The target is Orphan protein, or possibly one domain of it: MNTHESAELMLETGLFYTATTLARTFRESPEKGQRVIKNILANARYTVLVDHSPVKKYKVTAIDGRTMTIDQLQRKAILIKRPCFIGAQQV

The starting binder is a nanobody, numbered sequentially along its chain: QVQLQESGGGLVQAGGSLRLSCAASGSLAGILLSTWYRQAPGKQREWVATMDRNGAINYASSVEGRFTLSRDNAKNTVYLQMNSLKPEDTAVYYCNLESLDDDYWGQGTQVTVSS

Here is the predicted structure of the unmutated complex.
Amino acid sequence: MNTHESAELMLETGLFYTATTLARTFRESPEKGQRVIKNILANARYTVLVDHSPVKKYKVTAIDGRTMTIDQLQRKAILIKRPCFIGAQQV
Amino acid sequence: QVQLQESGGGLVQAGGSLRLSCAASGSLAGILLSTWYRQAPGKQREWVATMDRNGAINYASSVEGRFTLSRDNAKNTVYLQMNSLKPEDTAVYYCNLESLDDDYWGQGTQVTVSS
Repeated sequence: MNTHESAELMLETGLFYTATTLARTFRESPEKGQRVIKNILANARYTVLVDHSPVKKYKVTAIDGRTMTIDQLQRKAILIKRPCFIGAQQV
Repeated sequence: QVQLQESGGGLVQAGGSLRLSCAASGSLAGILLSTWYRQAPGKQREWVATMDRNGAINYASSVEGRFTLSRDNAKNTVYLQMNSLKPEDTAVYYCNLESLDDDYWGQGTQVTVSS
């Protein structure tokens, strides 16, 4: 589990995670989960929503301004029937 | 060890204003989240507002539009400006600062709003 891989999963699921539940998802130690959460919080590319009750839980809502994963955007482009190369057309 | 001291609480009439301060005894470089909570007697602790390291702020719906969270990095202090206070805002207010290394809590400051 690396920081970016974890943040992409959190964005995809749209779920709130504790350090423990994130670590369990990747079959890693709770200490690794906490380190990853703090690294996500420390990096401005990640937008995080925090739920505070009863313990802090974290949800990634955007990565570099994207609110969907690349896979989700590709699936949505197919459903619109006009394929869109996100990086090429919309820059 | 970093210690947090909340201050600025007190007794105020409904419609009044208070500014709470959360001052750290040491450097707070690397604070990731700055959060205020409150707890009224017989109630569960309630989230009030959070500022992330980028300065983005989120408020509980019960206080949005009335409370303003801010930070002075030179003084290592986080502020909660509370306007249009209501009796329902009566509580002990707690400051929480989350850093890369640890989480820090203040001892709380009492705010009492009389009608």

Every structure and binding outcome described here is computed, not measured.

The first mutant is D52V, in the binder's CDR2. The starting design has no reliably predicted pose, so D52 has no contacts to assign. Predicted affinity rises sharply. V52 rests against V48 in a target strand, which suggests that this surface accepts a small hydrophobic group more readily than a carboxylate that must shed water. D52V becomes the baseline.

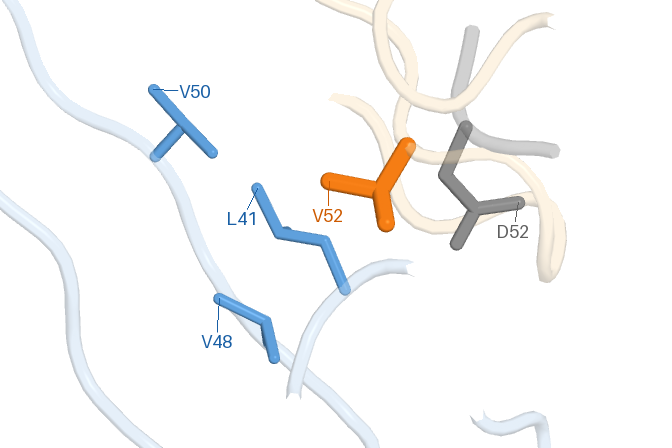
D52V beside target L41, V48 and V50, with the old side chain gray, the new one orange and target residues blue. In every panel, a dashed line is a polar contact in that particular model; a bond that most other predictions lack is treated as absent in the text.

T35I+N54Y changes T35 in CDR1, which has no steady target contact, and N54 in CDR2, which hydrogen-bonds to the backbone of target Y46. The predicted effect is positive, and both mutations join the baseline. I35 meets target H52, while Y54 trades the hydrogen bond for contact with target A42, N43 and A44. Binder W47 and T50 replace binder Y37 as hydrogen-bond partners of H52. Added nonpolar contact probably helps, though neither mutation can be credited alone.

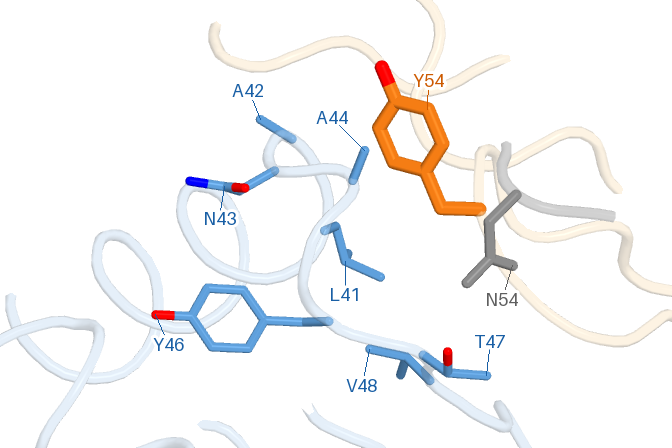
N54Y with target residues L41 to A44 and Y46 to V48.

S99T alters a CDR3 residue whose backbone hydrogen-bonds to target K38. Predicted affinity is essentially unchanged, and the baseline keeps serine. T99 makes the same bond, as expected of a main-chain interaction. A salt bridge appears between binder D103 and target K38 without evident benefit.

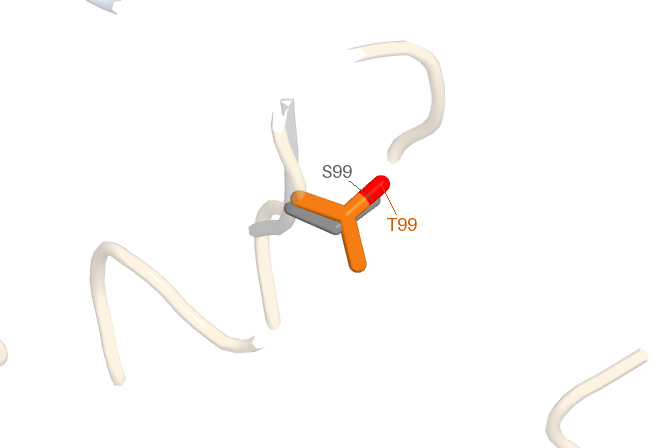
S99T, with no target residue near enough to be drawn.

In L32I+Y54V, the original CDR1 leucine touches K38, L41 and A42 on a target helix, and the tyrosine covers target A42 to A44. This mutant ranks lower than the baseline. I32 retains the helix contacts, but V54 finds no steady partner, and new contacts from binder R53 to target L41 do not compensate. Valine is probably too short to replace the ring, although isoleucine may carry its own cost.

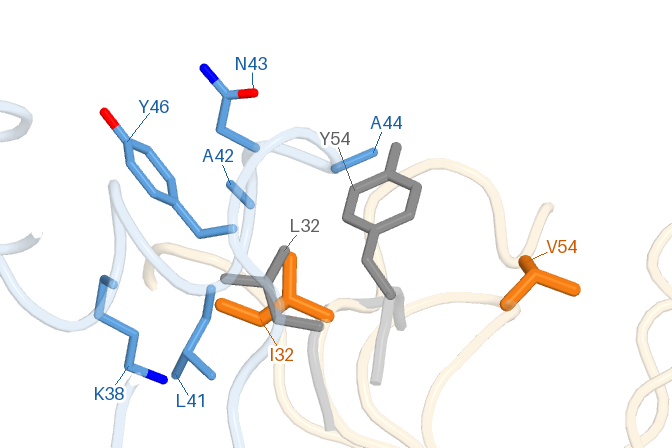
L32I+Y54V with target K38, L41 to A44 and Y46.

L32Y+G55K+N58D replaces the same leucine along with G55, which grazes target T47 and V48, and N58, which lies against target L49 and hydrogen-bonds to the backbone of target V50. The combination is computed to be strongly unfavorable. Y32 keeps L41 and A42, but neither K55 nor D58 holds a steady contact, and binder Y54 slips off target A42 and N43. The new charges may unseat CDR2 from the target strand, with the added bulk at 32 another possible cause.

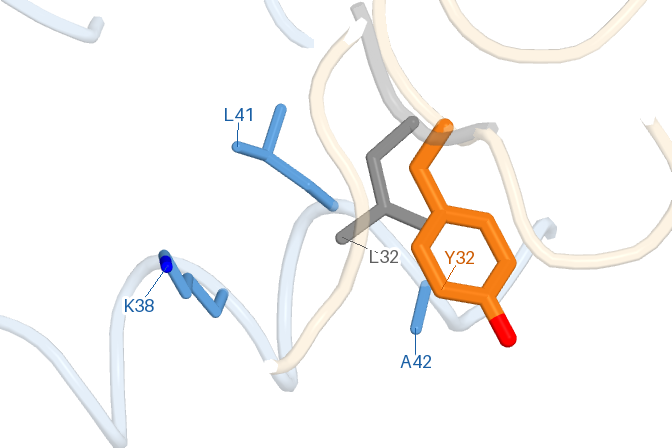
L32Y beside target K38, L41 and A42.

Y54F+D101N modifies the ring lying on target A42, N43 and A44, and a CDR3 aspartate that forms a salt bridge with target R35. The predicted effect is neutral, so the baseline stands. F54 preserves the ring contacts, while N101 loses the bridge. Unless opposing effects cancel, neither the tyrosine hydroxyl nor this charge pair contributes much.

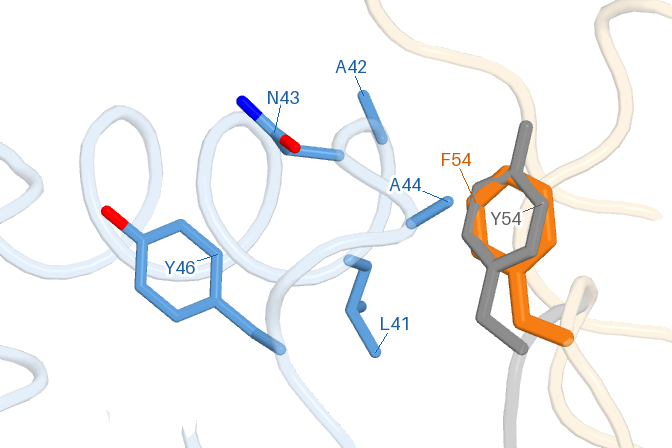
Y54F with target L41 to A44 and Y46.

L32I+T50V changes the leucine on target K38, L41 and A42, and a threonine that touches target V50 and hydrogen-bonds to target H52. Predicted affinity falls. Both new side chains keep the nonpolar contacts, but valine has no hydroxyl to offer H52. That histidine also loses its contact with binder I35 and its bond to binder W47, pairing with binder Y37 again. Since valine and threonine are similar in shape, the missing hydroxyl is a plausible cause, though L32I may contribute.

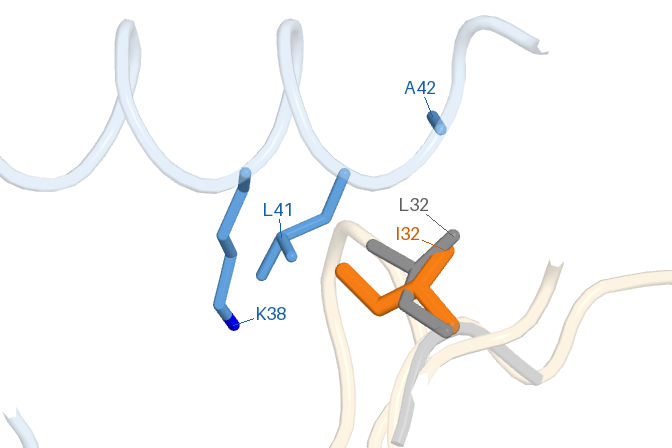
L32I beside target K38, L41 and A42.

A56H+S99T+L100K spans CDR2 and CDR3. A56 only brushes target V48 and L49, while target K38 bonds to the S99 backbone and touches L100. The calculation favors this mutant, and all three mutations enter the baseline. H56 lies against target T47 and L49, hydrogen-bonds to target T61, and pairs its backbone with that of target V48, as binder Y54 now does too. T99 keeps the bond to K38, and K100 hydrogen-bonds to target N39. S99T alone is neutral, so the gain probably comes from closer strand pairing, the N39 bond, or both.

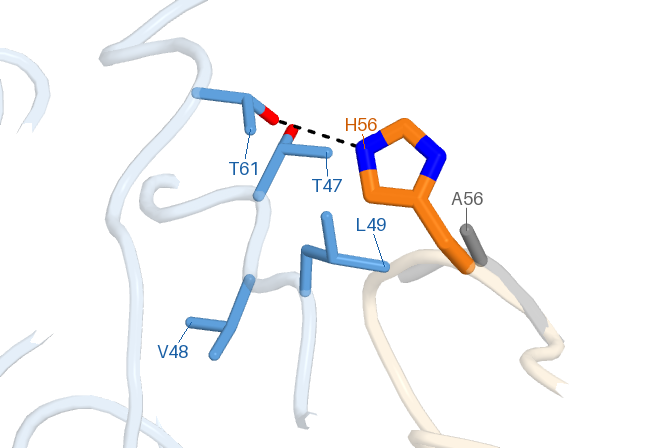
A56H with target T47, V48, L49 and T61.

Y54K replaces the tyrosine that covers target A42 to A44 and shares a backbone hydrogen bond with target V48. Predicted affinity falls steeply. K54 makes no steady contact, and binder H56 loses its hold on target T47 and its bonds to V48 and T61. This single mutation suggests that the ring also steadies the surrounding CDR2 loop, which a flexible, charged chain does not.

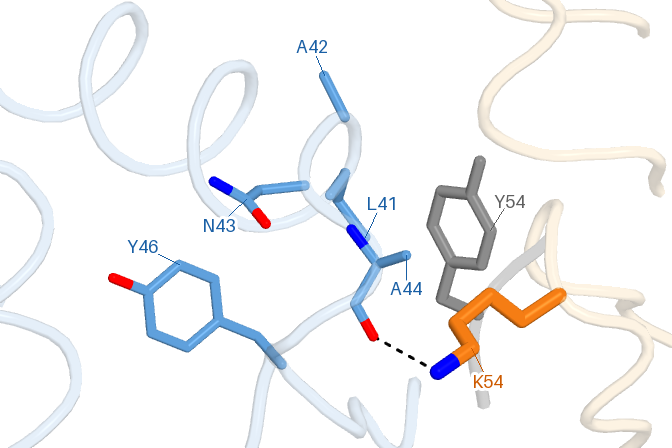
Y54K with target L41 to A44 and Y46.

Y54G+H56N+E98Y changes that tyrosine again, the histidine engaging target T47, V48, L49 and T61, and a CDR3 glutamate that forms salt bridges with target K38 and K56. The predicted effect is strongly negative. G54 merely skims target L41 and A44, and N56 retains only T47 and a bond to the V48 backbone. Y98 touches both lysines and L41 but cannot balance their charge. Weakened CDR2 contacts and the lost salt bridges could each explain the result.

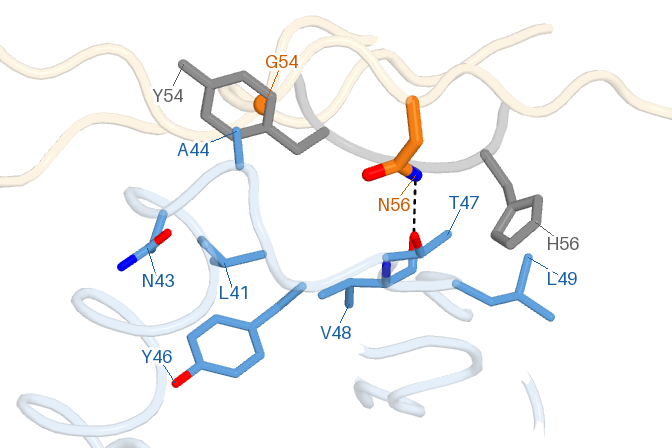
Y54G+H56N with target L41, N43, A44 and Y46 to L49.

L32R acts on a leucine that, in the current baseline, touches target L41 and A42. The mutant ranks far lower, and no reliable pose emerges. There are no new contacts to interpret, but a long, charged side chain is probably ill suited to this nonpolar patch of helix.

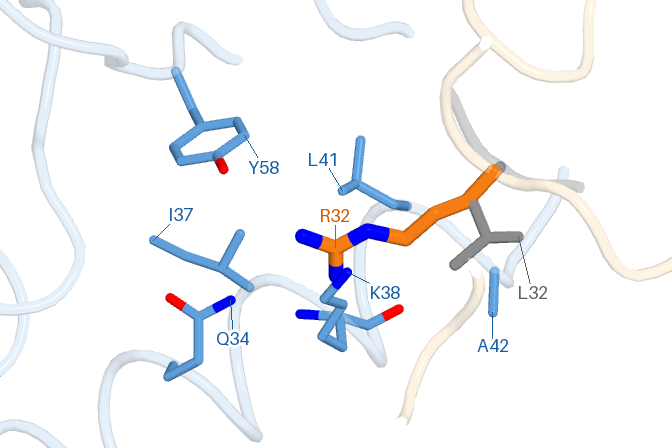
L32R laid onto the baseline pose, with target Q34, I37, K38, L41, A42 and Y58.

T50D+T99S replaces two threonines, the first engaging target V50 and H52 and the second bonding through its backbone to target K38. The pair is heavily disfavored by the calculation. D50 still hydrogen-bonds to H52 and S99 to K38, but binder positions 50 and 52 both lose target V50, and binder Y54 loses its backbone bond to target V48. A charge beside the hydrophobic strand is the likelier cause, since serine and threonine at 99 are interchangeable in the earlier baseline.

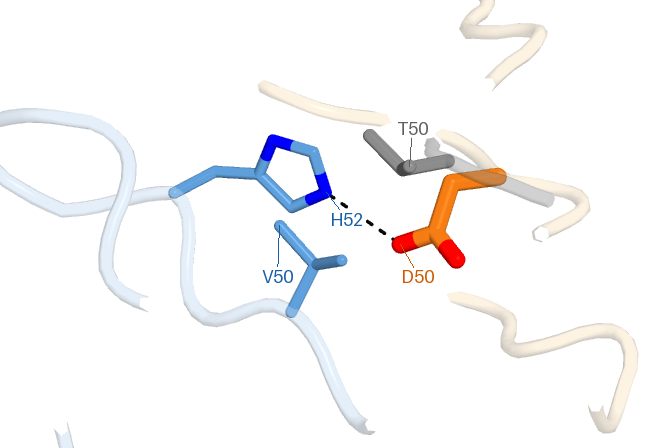
T50D beside target V50 and H52.

I35L exchanges the isoleucine resting on target H52 for its isomer. The mutant ranks about level with the baseline, which retains I35. L35 makes only glancing contact with the histidine, so a snug fit here seems to matter little.

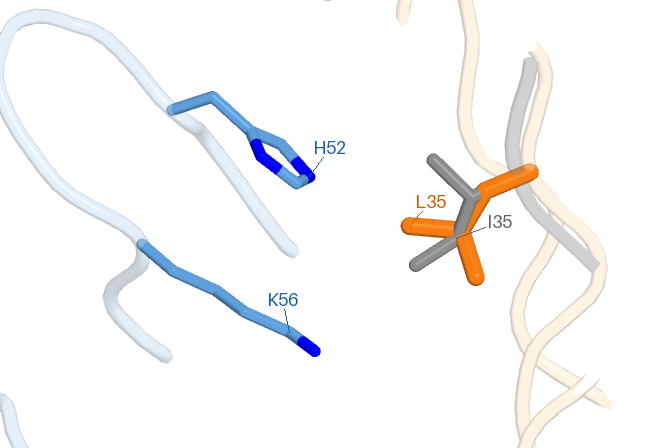
I35L beside target H52 and K56.

In L33Y+T99S, the original CDR1 leucine touches target L41, and the threonine backbone bonds to target K38. The predicted effect is large and negative. Y33 keeps L41 and adds contact and a hydrogen bond with target K56, while S99 keeps its bond. The contacts do not explain the loss, although the larger ring may be hard to accommodate.

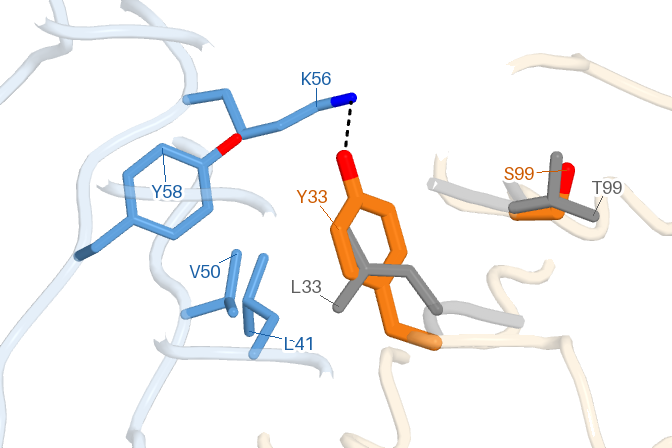
L33Y+T99S with target L41, V50, K56 and Y58.

L32F+Y54G+T99W alters all three binding loops: L32 on target L41 and A42, Y54 on target A42 to A44 and V48, and T99 at target K38. Predicted affinity falls sharply, and the binder can no longer be placed with confidence. Removing the ring at 54 while adding bulk near the helix may spoil the fit, but the effects cannot be separated.

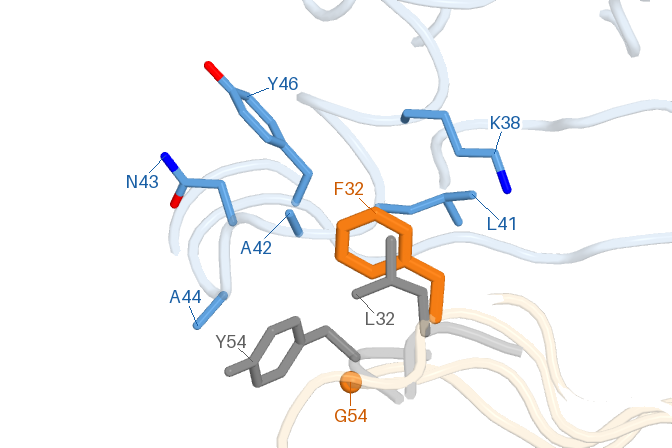
L32F+Y54G laid onto the baseline pose, with target K38, L41 to A44 and Y46.

L33R+I35V+Y54D replaces the side chains that meet target L41, H52 and A42 to A44, respectively. It is computed to be highly unfavorable and yields no dependable pose. Charges at two sites of largely nonpolar contact are a more plausible cause than the modest shortening at 35.

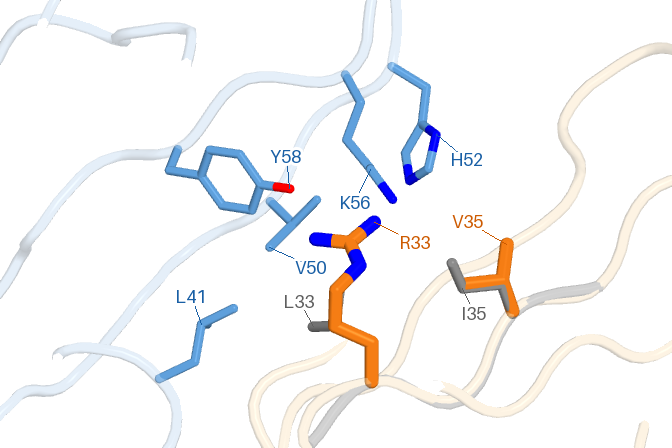
L33R+I35V laid onto the baseline pose, with target L41, V50, H52, K56 and Y58.

L32I+V52I+Y54R changes the leucine on target L41 and A42, the valine on target V48 and V50, and the tyrosine on target A42 to A44. The calculation strongly disfavors it. Both isoleucines keep their predecessors' partners, but R54 has no steady contact. Binder H56 loses target L49 and its backbone bond to V48, and binder T50 parts from target V50. The resemblance to Y54K points to arginine as the main cause, without clearing the isoleucines.

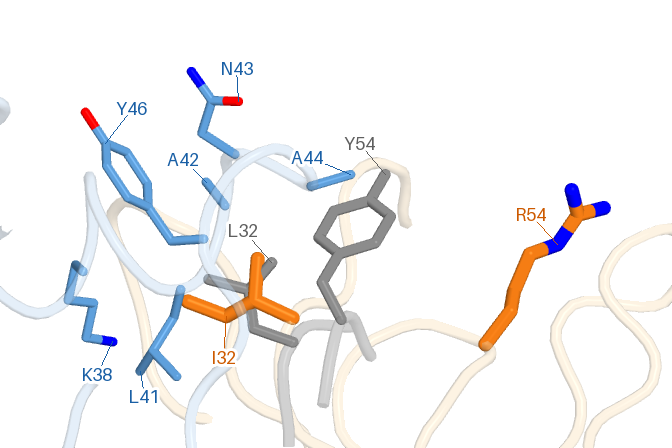
L32I+Y54R with target K38, L41 to A44 and Y46.

L32I+G55S again alters the leucine on target L41 and A42, now with the glycine that lightly touches target T47 and V48. This mutant ranks far below the baseline. I32 stays on the helix, but S55 has no steady partner, and binder Y54 lifts off target A42, N43 and A44. Glycine may allow a backbone shape or close approach that positions the neighboring ring, which would also fit the disturbance in the mutant containing G55K.

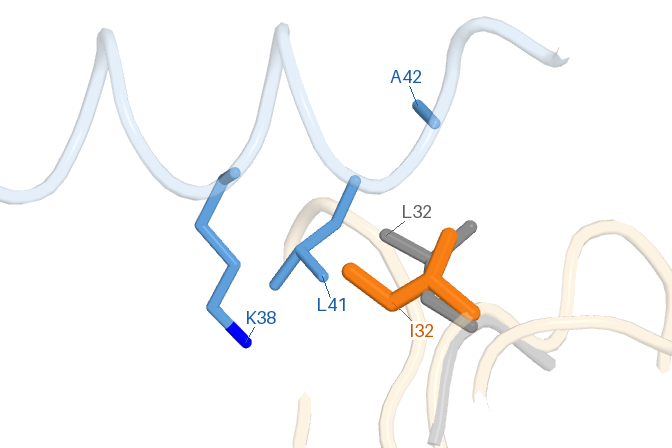
L32I with target K38, L41 and A42.

T50P+K100R replaces the threonine at target V50 and H52 and the lysine bonded to target N39. The predicted effect is strongly negative. R100 keeps the N39 bond and adds a backbone bond to target K38. P50 still touches V50 but cannot hydrogen-bond to H52, which also loses its bond to binder W47, and binder L33 shifts from target L41 to V50 and K56. Proline is the likelier cause, since it removes the hydroxyl and may distort the binder's strand.

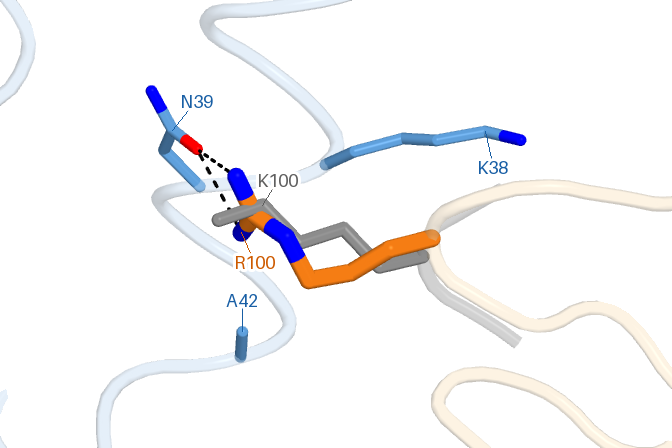
K100R beside target K38, N39 and A42.

The best design overall is T35I+D52V+N54Y+A56H+S99T+L100K, which ranks far above the start and has a confidently predicted interface: QVQLQESGGGLVQAGGSLRLSCAASGSLAGILLSIWYRQAPGKQREWVATMVRYGHINYASSVEGRFTLSRDNAKNTVYLQMNSLKPEDTAVYYCNLETKDDDYWGQGTQVTVSS

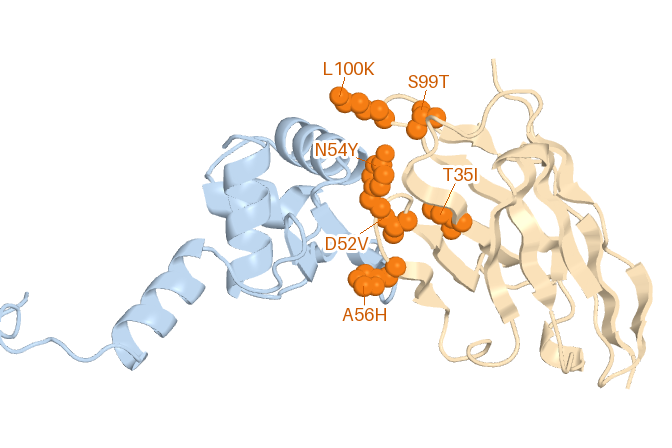
The whole final complex, with the target pale blue, the binder pale orange and side chains that differ from the start as orange spheres.

The predictions favor a binder whose CDR2 lies along the target strand from T47 to V50. The clearest preferences are for a small hydrophobic side chain such as valine at binder position 52, against target V48 and V50, and an aromatic ring at 54, tyrosine or phenylalanine, over target A42 to A44. Combined mutations give less direct support to glycine at 55, histidine at 56 and asparagine at 58, the last two hydrogen-bonding to the target backbone. Threonine suits binder position 50, apparently because it offers nonpolar surface to target V50 and a neutral hydroxyl to target H52, which binder W47 also holds. Binder position 35 accepts isoleucine or leucine.

At the target helix, the favored design keeps binder L32 on target L41 and A42 and binder L33 on L41. Polar contacts come from CDR3: E98 pairs with target K38 and K56, the backbone of threonine or serine at 99 bonds to K38, and K100 reaches target N39. The calculations argue against charged residues at binder positions 32, 52 and 54 and, less directly, against charge at 33, 50, 55 or 58, aromatic bulk at 32 or 33, and small side chains at 54. Extra peripheral contacts bring no predicted rescue when CDR2 loses its fit against the target.